Client: What is the target, and where does the binder sit?

Consultant: It is a plasmid stabilization protein from unclassified Gemmatimonadota. The site spans a strand near its C-terminus, a basic helix on one side, and a sheet face with adjoining loops on the other.

Client: Here is the target sequence: MAYTVQLRPAAARALRKLAKVEQKRIGARIDALAANPRPAGAKQLAAPEKLYRVRVGDYRIIYQIRDSVLLVLVVRIGWGVVENRPRNG

And the starting minibinder, 71 residues long: MEKEVRLNDNETGRIVVDDDDDDEDANGYIYNVYIDRADGNTYRGWMGWDPVDNEESAKLALLIFRDAFID

Predicted structure:
Amino acid sequence: MAYTVQLRPAAARALRKLAKVEQKRIGARIDALAANPRPAGAKQLAAPEKLYRVRVGDYRIIYQIRDSVLLVLVVRIGWGVVENRPRNG
Amino acid sequence: MEKEVRLNDNETGRIVVDDDDDDEDANGYIYNVYIDRADGNTYRGWMGWDPVDNEESAKLALLIFRDAFID
Repeated sequence: MAYTVQLRPAAARALRKLAKVEQKRIGARIDALAANPRPAGAKQLAAPEKLYRVRVGDYRIIYQIRDSVLLVLVVRIGWGVVENRPRNG
Repeated sequence: MEKEVRLNDNETGRIVVDDDDDDEDANGYIYNVYIDRADGNTYRGWMGWDPVDNEESAKLALLIFRDAFID
């Protein structure tokens, strides 16, 4: 049975800030969670809550899975990169 | 708003509200986040978050960012 997907306000706000191309990419990834909330690329975070993370490029979608009510709750969407000094520079 | 938090012996995080955001309802905020590590790497990004108004909530936000982005 497919899960219902909901976005918390902070996640919805983050999504609205993105360019339309990125909204479509991230939206498609979120929709796929309804069919499979634990895809191969998901990582369970070490945070106090049971949070999961999936990737879309440099973006991360952070969500909870509530199996008893078949709910995927997207709690955060963010972007990030690592900056290293080039070693072969 | 700006908070700087020691995350552990090797990492310091900083979280700063993005003032460019005019949405005033209770939908949360965009925060710029930075993690400086003793090995010279710097991690930066942004994340949507509920209001961050104390050191404990700032540390939790930075730790979640760290775990989500830094493998």

How do they meet?

Consultant: The binder's fourth strand pairs with the target backbone from Ile77 to Glu83. Its acidic loop faces target Arg13 and Arg16, and its helix covers target Leu45 and Ile62. All structures and outcomes here are computed, with no experimental support. Each mutant is compared with the baseline, the best design so far.

Client: What about binder asparagine 41 to phenylalanine?

Consultant: Asn41, on the pairing strand, touches target Val82 and hydrogen-bonds to Asn84. Predicted binding is unchanged, so the baseline stays. The ring rests against both residues, perhaps making up for the lost bond.

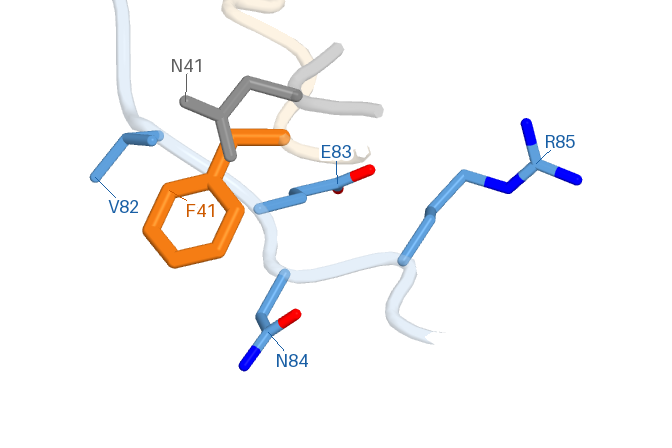
Asparagine 41 to phenylalanine, old side chain gray and new orange, with target Val82, Glu83, Asn84 and Arg85 in blue. The close-ups each come from a single predicted structure, whose polar contacts are dashed; only those that persist from model to model count as bonds in the text.

Client: And tryptophan 49 to glutamine?

Consultant: Trp49, at that strand's other end, lies against target Arg76. The modelled interface improves, and the edit is kept. Gln49 retains the contact and adds a hydrogen bond. Binder Ile64 gains target Leu51 and Arg76, while binder Asp18 loses its salt bridge to Lys17. Removing bulk may let the binder helix settle closer.

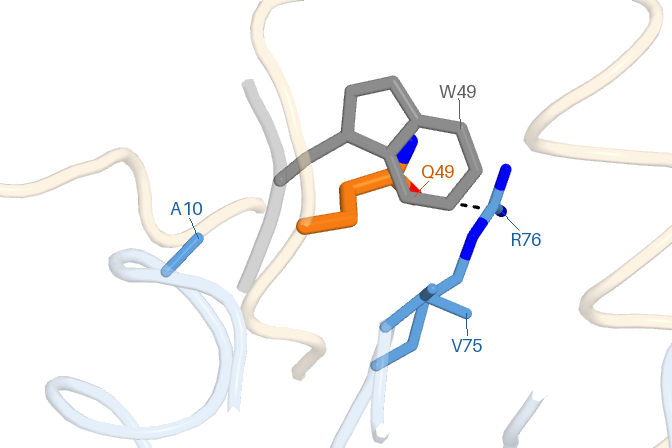
Tryptophan 49 to glutamine, with target Ala10, Val75 and Arg76.

Client: Aspartate 36 to glutamate?

Consultant: Asp36, on the third strand, has no lasting target contact. The edit is expected to make no difference and is dropped. The longer acid finds no partner either.

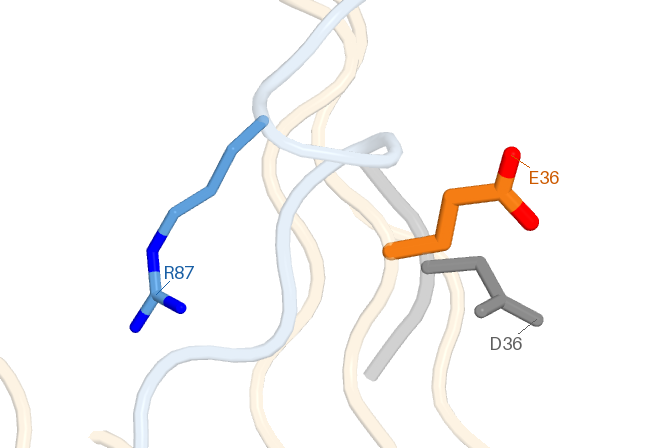
Aspartate 36 to glutamate, with target Arg87.

Client: Aspartate 22 to threonine, aspartate 36 to histidine and isoleucine 64 to arginine together?

Consultant: Loop residue Asp22 grazes target Arg13, Asp36 is free, and helical Ile64 touches target Ala47, Leu51 and Arg76. Predicted binding is reduced, so none is kept. Thr22 and His36 make no stable contact. Arg64 forms a salt bridge with target Glu49 but sits near the like charge of Arg76, and binder Met47 and Gln49 lose packing there. Repulsion is plausible, though this mutant doesn't isolate it.

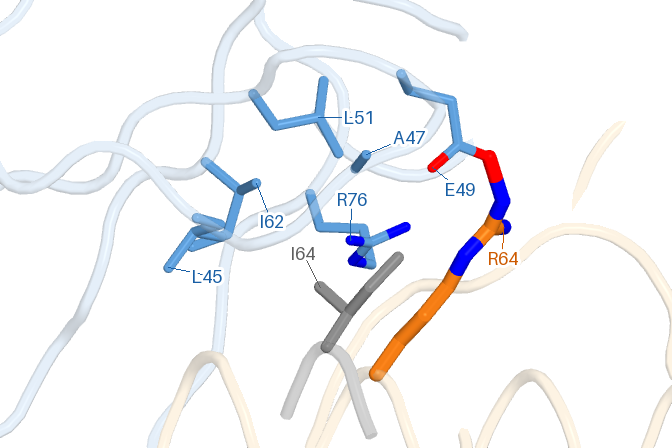
Isoleucine 64 to arginine, with target Ala47, Glu49, Leu51 and Arg76.

Client: What does glycine 40 to alanine do?

Consultant: Gly40, early in the pairing strand, brushes the target's tail from Asn84 to Arg87. The modelled interface is about as good, and the baseline stands. Ala40 has no steady partner, so its methyl probably has little to act on.

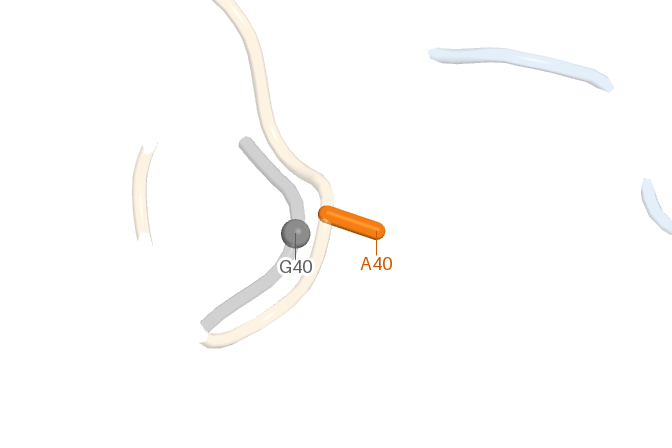
Glycine 40 to alanine, with no target residue near enough to draw.

Client: Glutamine 49 to isoleucine?

Consultant: Gln49 touches and hydrogen-bonds to target Arg76. Predicted binding holds level, and glutamine stays. Isoleucine keeps the packing without the bond, suggesting that the earlier gain comes mainly from removing tryptophan.

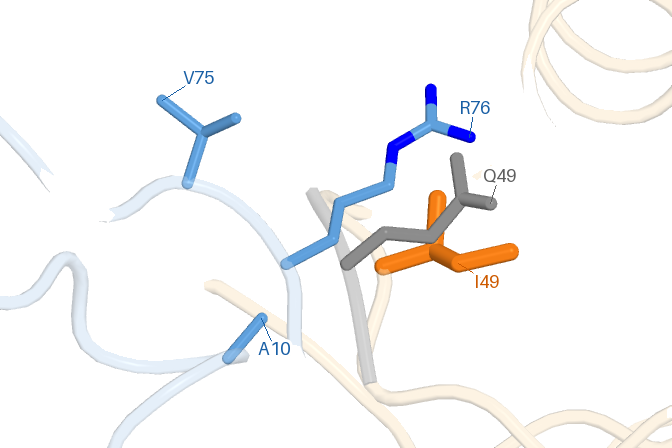
Glutamine 49 to isoleucine, with target Ala10, Val75 and Arg76.

Client: How about arginine 44 to lysine?

Consultant: Arg44 pairs backbones with target Val81, lies along Val81 and Glu83, and forms a salt bridge with the latter. This mutant is expected to bind similarly, so arginine remains. Lysine loses the packing but preserves the backbone bond and charge pair, which may matter more.

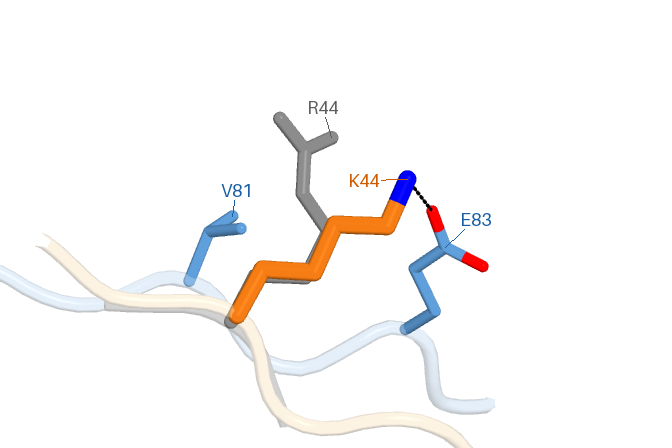
Arginine 44 to lysine, with target Val81 and Glu83.

Client: Isoleucine 30 to valine?

Consultant: From the third strand, Ile30 meets Arg13, Ala14 and Lys17 on the target helix. Predicted binding is unchanged, as is the baseline. The shorter valine reaches only Ala14, so that small hydrophobic contact may suffice.

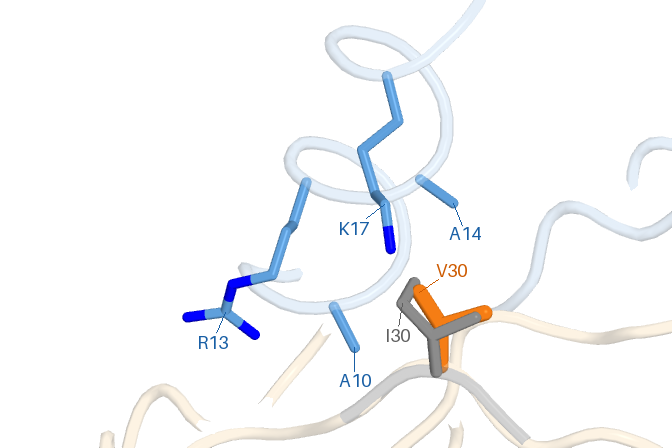
Isoleucine 30 to valine, with target Arg13, Ala14 and Lys17.

Client: And glycine 45 to leucine?

Consultant: Gly45, midway along the pairing strand, lightly touches target Trp79 and Gly80. The modelled interface deteriorates, and glycine stays. Leu45 contacts target Gly80, which binder Phe65 loses, and binder Trp46 loses target Ala14 and Leu18. The added bulk probably crowds these aromatic residues out of position.

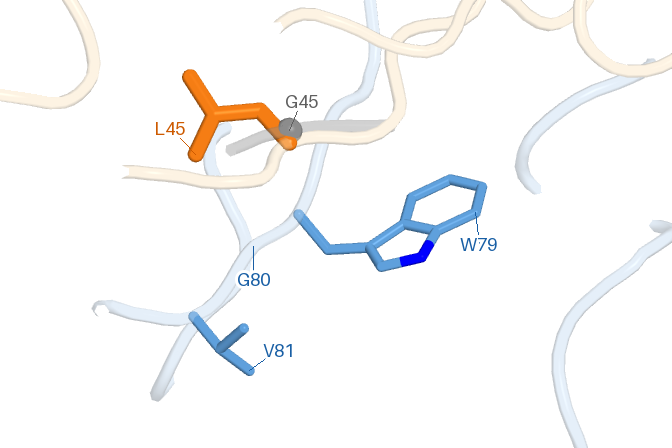
Glycine 45 to leucine, with target Trp79, Gly80 and Val81.

Client: Asparagine 41 to threonine?

Consultant: In this baseline Asn41 rests on target Val82. The edit is expected neither to help nor to hurt, and is left out. Threonine only skims target Val82 through Arg85, so close packing here seems dispensable.

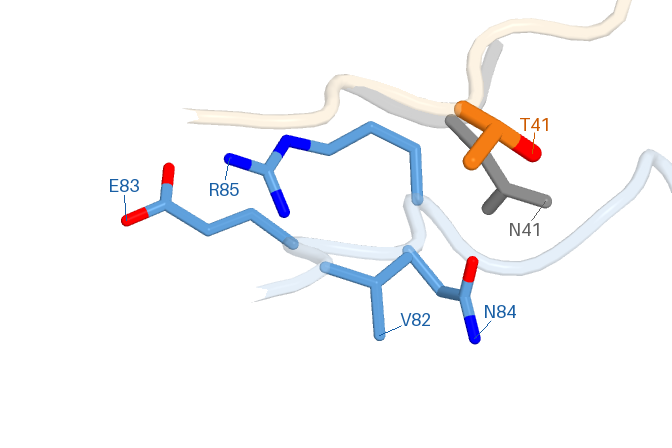
Asparagine 41 to threonine, with target Val82 through Arg85.

Client: What about glycine 40 to alanine, glycine 48 to valine and alanine 68 to aspartate?

Consultant: Gly40 brushes the target's tail, and Gly48 pairs backbones with target Ile77. Helical Ala68 nestles against target Leu45 and Ile62, its backbone bonding to Arg60. Predicted binding is greatly reduced, and the edits are discarded. The binder cannot be placed reliably, so its new contacts are unknown. Since Ala40 alone is neutral, the likely causes are valine crowding the paired strands, aspartate burying a charge against hydrophobic residues, or both.

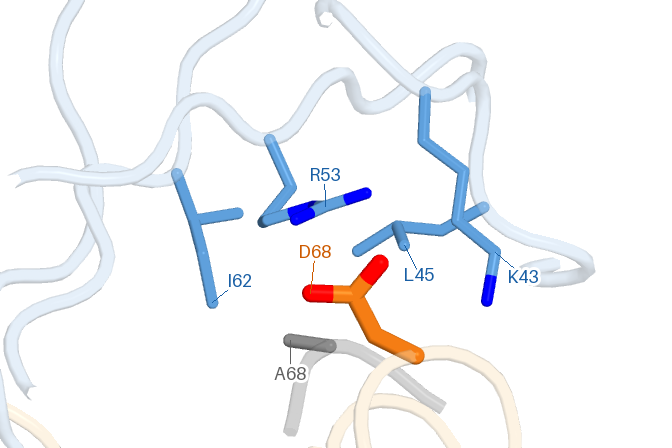
Alanine 68 to aspartate, laid onto the baseline's pose, with target Lys43, Leu45, Arg53 and Ile62.

Client: Methionine 47 to glutamine?

Consultant: Met47, on the pairing strand, lies across target Arg76, Ile77 and Gly78. The modelled interface is comparable, so methionine stays. Glutamine hardly reaches those residues, while binder Ala68 gains target Arg53. Methionine's packing appears nonessential.

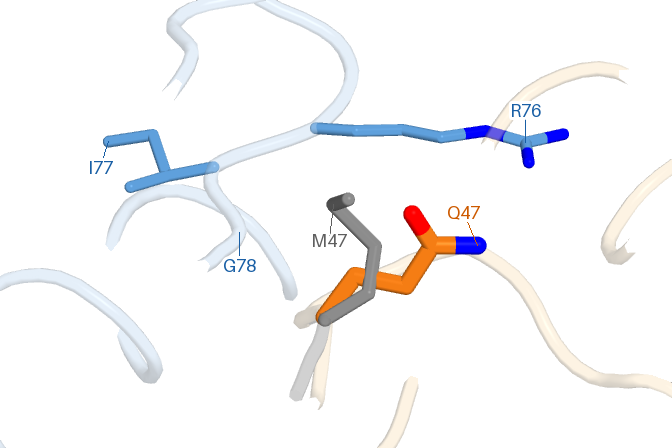
Methionine 47 to glutamine, with target Arg76, Ile77 and Gly78.

Client: Glycine 40 to lysine, asparagine 41 to glutamate and glutamine 49 to threonine?

Consultant: The old residues meet the target's tail, Val82 and Arg76, respectively. Predicted binding is unchanged, and none is adopted. Lys40 grazes target Arg85, Glu41 still touches Val82, and Thr49 keeps both packing and hydrogen bond to Arg76. Preserving those contacts may explain the tolerance.

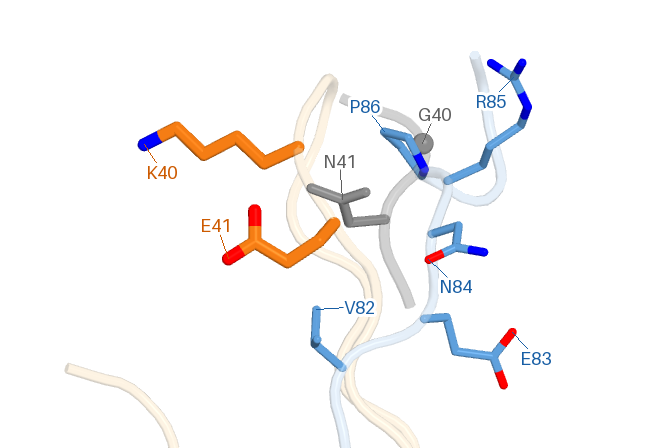
Asparagine 41 to glutamate and glycine 40 to lysine, with target Val82 through Pro86.

Client: What does isoleucine 70 to glutamate do?

Consultant: Ile70, just past the binder helix, bonds through its backbone to target Lys43. This mutant is expected to be a stronger binder and becomes the baseline. Glu70 makes the same bond, so contacts don't explain the gain. An acid may simply suit this basic neighbourhood.

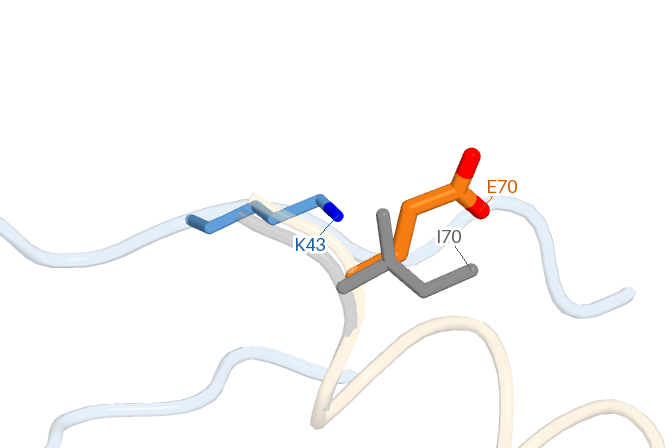
Isoleucine 70 to glutamate, with target Lys43.

Client: Threonine 12 to isoleucine, glycine 28 to valine and aspartate 67 to alanine?

Consultant: Thr12, on the second strand, has no steady target contact. Loop residue Gly28 bonds through its backbone to target Arg13. Helical Asp67 touches target Leu45, forms a salt bridge with Lys43, and hydrogen-bonds to Lys43 and Ala46. Predicted binding is improved, and all three carry forward.

Ile12 remains off the interface, Val28 covers target Pro9, Ala10 and Arg13, and Ala67 keeps only Leu45. Binder Trp46 gains target Lys17 while losing Tyr59 and Gly78. Added hydrophobic contact with the target helix may outweigh the lost polar bonds, but no single edit can take the credit.

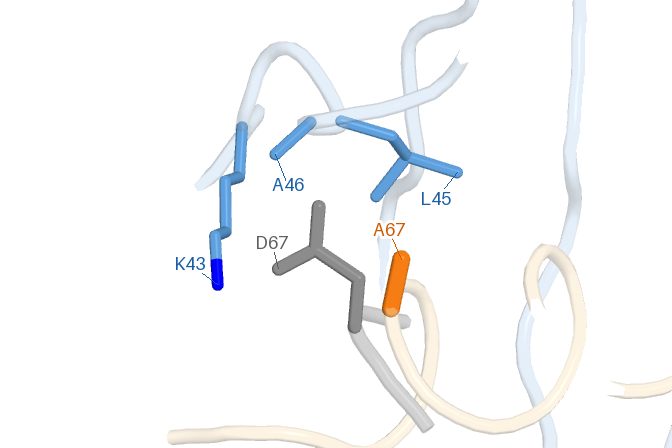
Aspartate 67 to alanine, with target Lys43, Leu45 and Ala46.

Client: Proline 51 to tyrosine?

Consultant: Pro51, in the loop after the pairing strand, has no regular target partner. Predicted binding stays about the same, and proline remains. Tyrosine finds none either, which probably explains the indifference.

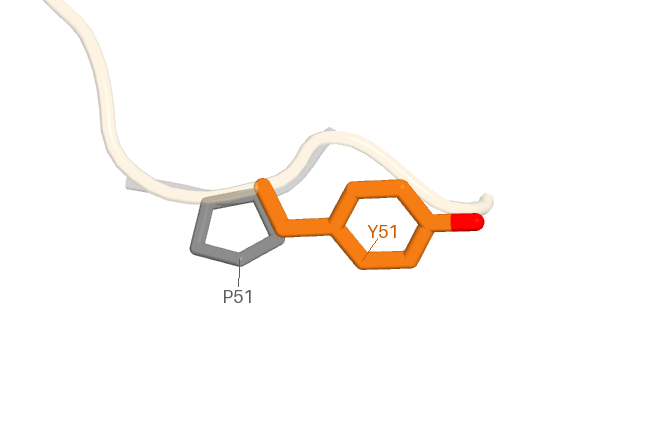
Proline 51 to tyrosine, with no target residue near enough to draw.

Client: And phenylalanine 65 to tyrosine?

Consultant: Phe65 extends from the binder helix onto target Gly80. The edit is expected to hurt and is not kept. Tyrosine trades that packing for a hydrogen bond to the backbone of target Trp79, and binder Ala68 loses its backbone bond to Arg53. Accommodating the hydroxyl may shift the ring and its helix.

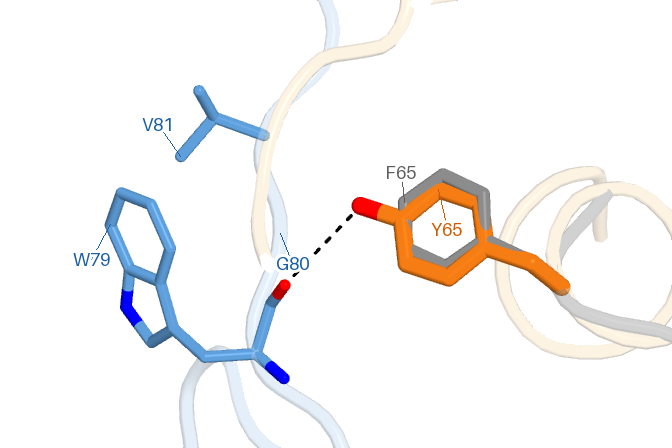
Phenylalanine 65 to tyrosine, with target Trp79, Gly80 and Val81.

Client: Glycine 48 to arginine?

Consultant: Gly48 hydrogen-bonds to target Ile77, backbone to backbone. The modelled interface deteriorates sharply, so glycine stays. That bond disappears, and Arg48 presses against target Arg13 and Ala14, near positively charged Lys17. Binder Ile30 loses its hold on those residues. Both bulk and charge probably contribute, and a lack of room would also fit the mutant containing Val48.

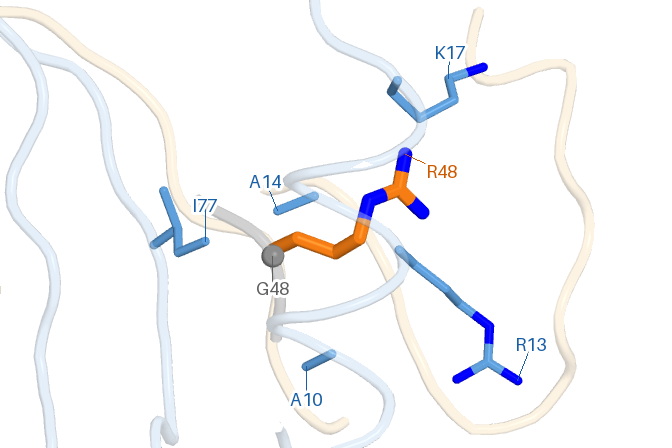
Glycine 48 to arginine, with target Arg13, Ala14, Lys17 and Ile77.

Client: Which design is best overall?

Consultant: The one carrying Ile12, Val28, Gln49, Ala67 and Glu70. It is expected to be a far stronger binder than the start, with a confidently modelled interface. Its sequence is: MEKEVRLNDNEIGRIVVDDDDDDEDANVYIYNVYIDRADGNTYRGWMGQDPVDNEESAKLALLIFRAAFED

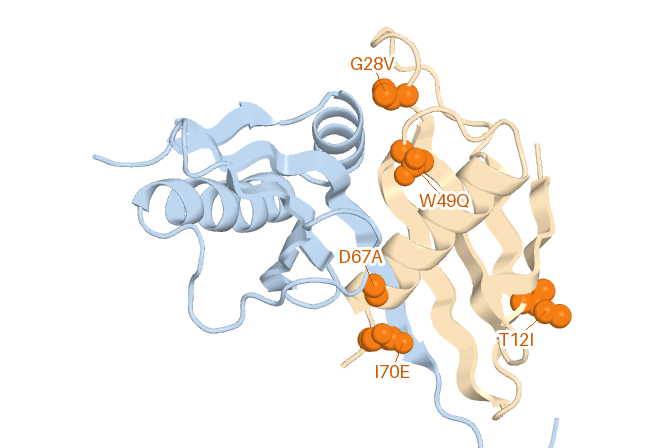
The final complex, target pale blue and binder pale orange, with side chains that differ from the start as orange spheres.

Client: So what does this target want from a binder?

Consultant: The predictions favor a strand whose residues 42, 44, 46 and 48 pair with the backbone of target Glu83, Val81, Trp79 and Ile77. That strand does best with glycine at 45 and 48 and something smaller than tryptophan at 49, while arginine or lysine serves at 44.

Against the target helix, the favored design places hydrophobic Val28, Ile30 and Trp46, with loop acids meeting target Arg13 and Arg16. Its own helix presents a nonpolar face of Ile64, Phe65, Ala67, Ala68 and Phe69, followed by an acid at 70. Binder Trp46 and Phe69 are never varied, so their roles rest on contacts alone.

Binder positions 36, 40, 41, 47 and 51 tolerate the substitutions tried. The predictions argue against bulk at 45 or 48, a ring hydroxyl at 65 and, less certainly, charge at 64 or 68.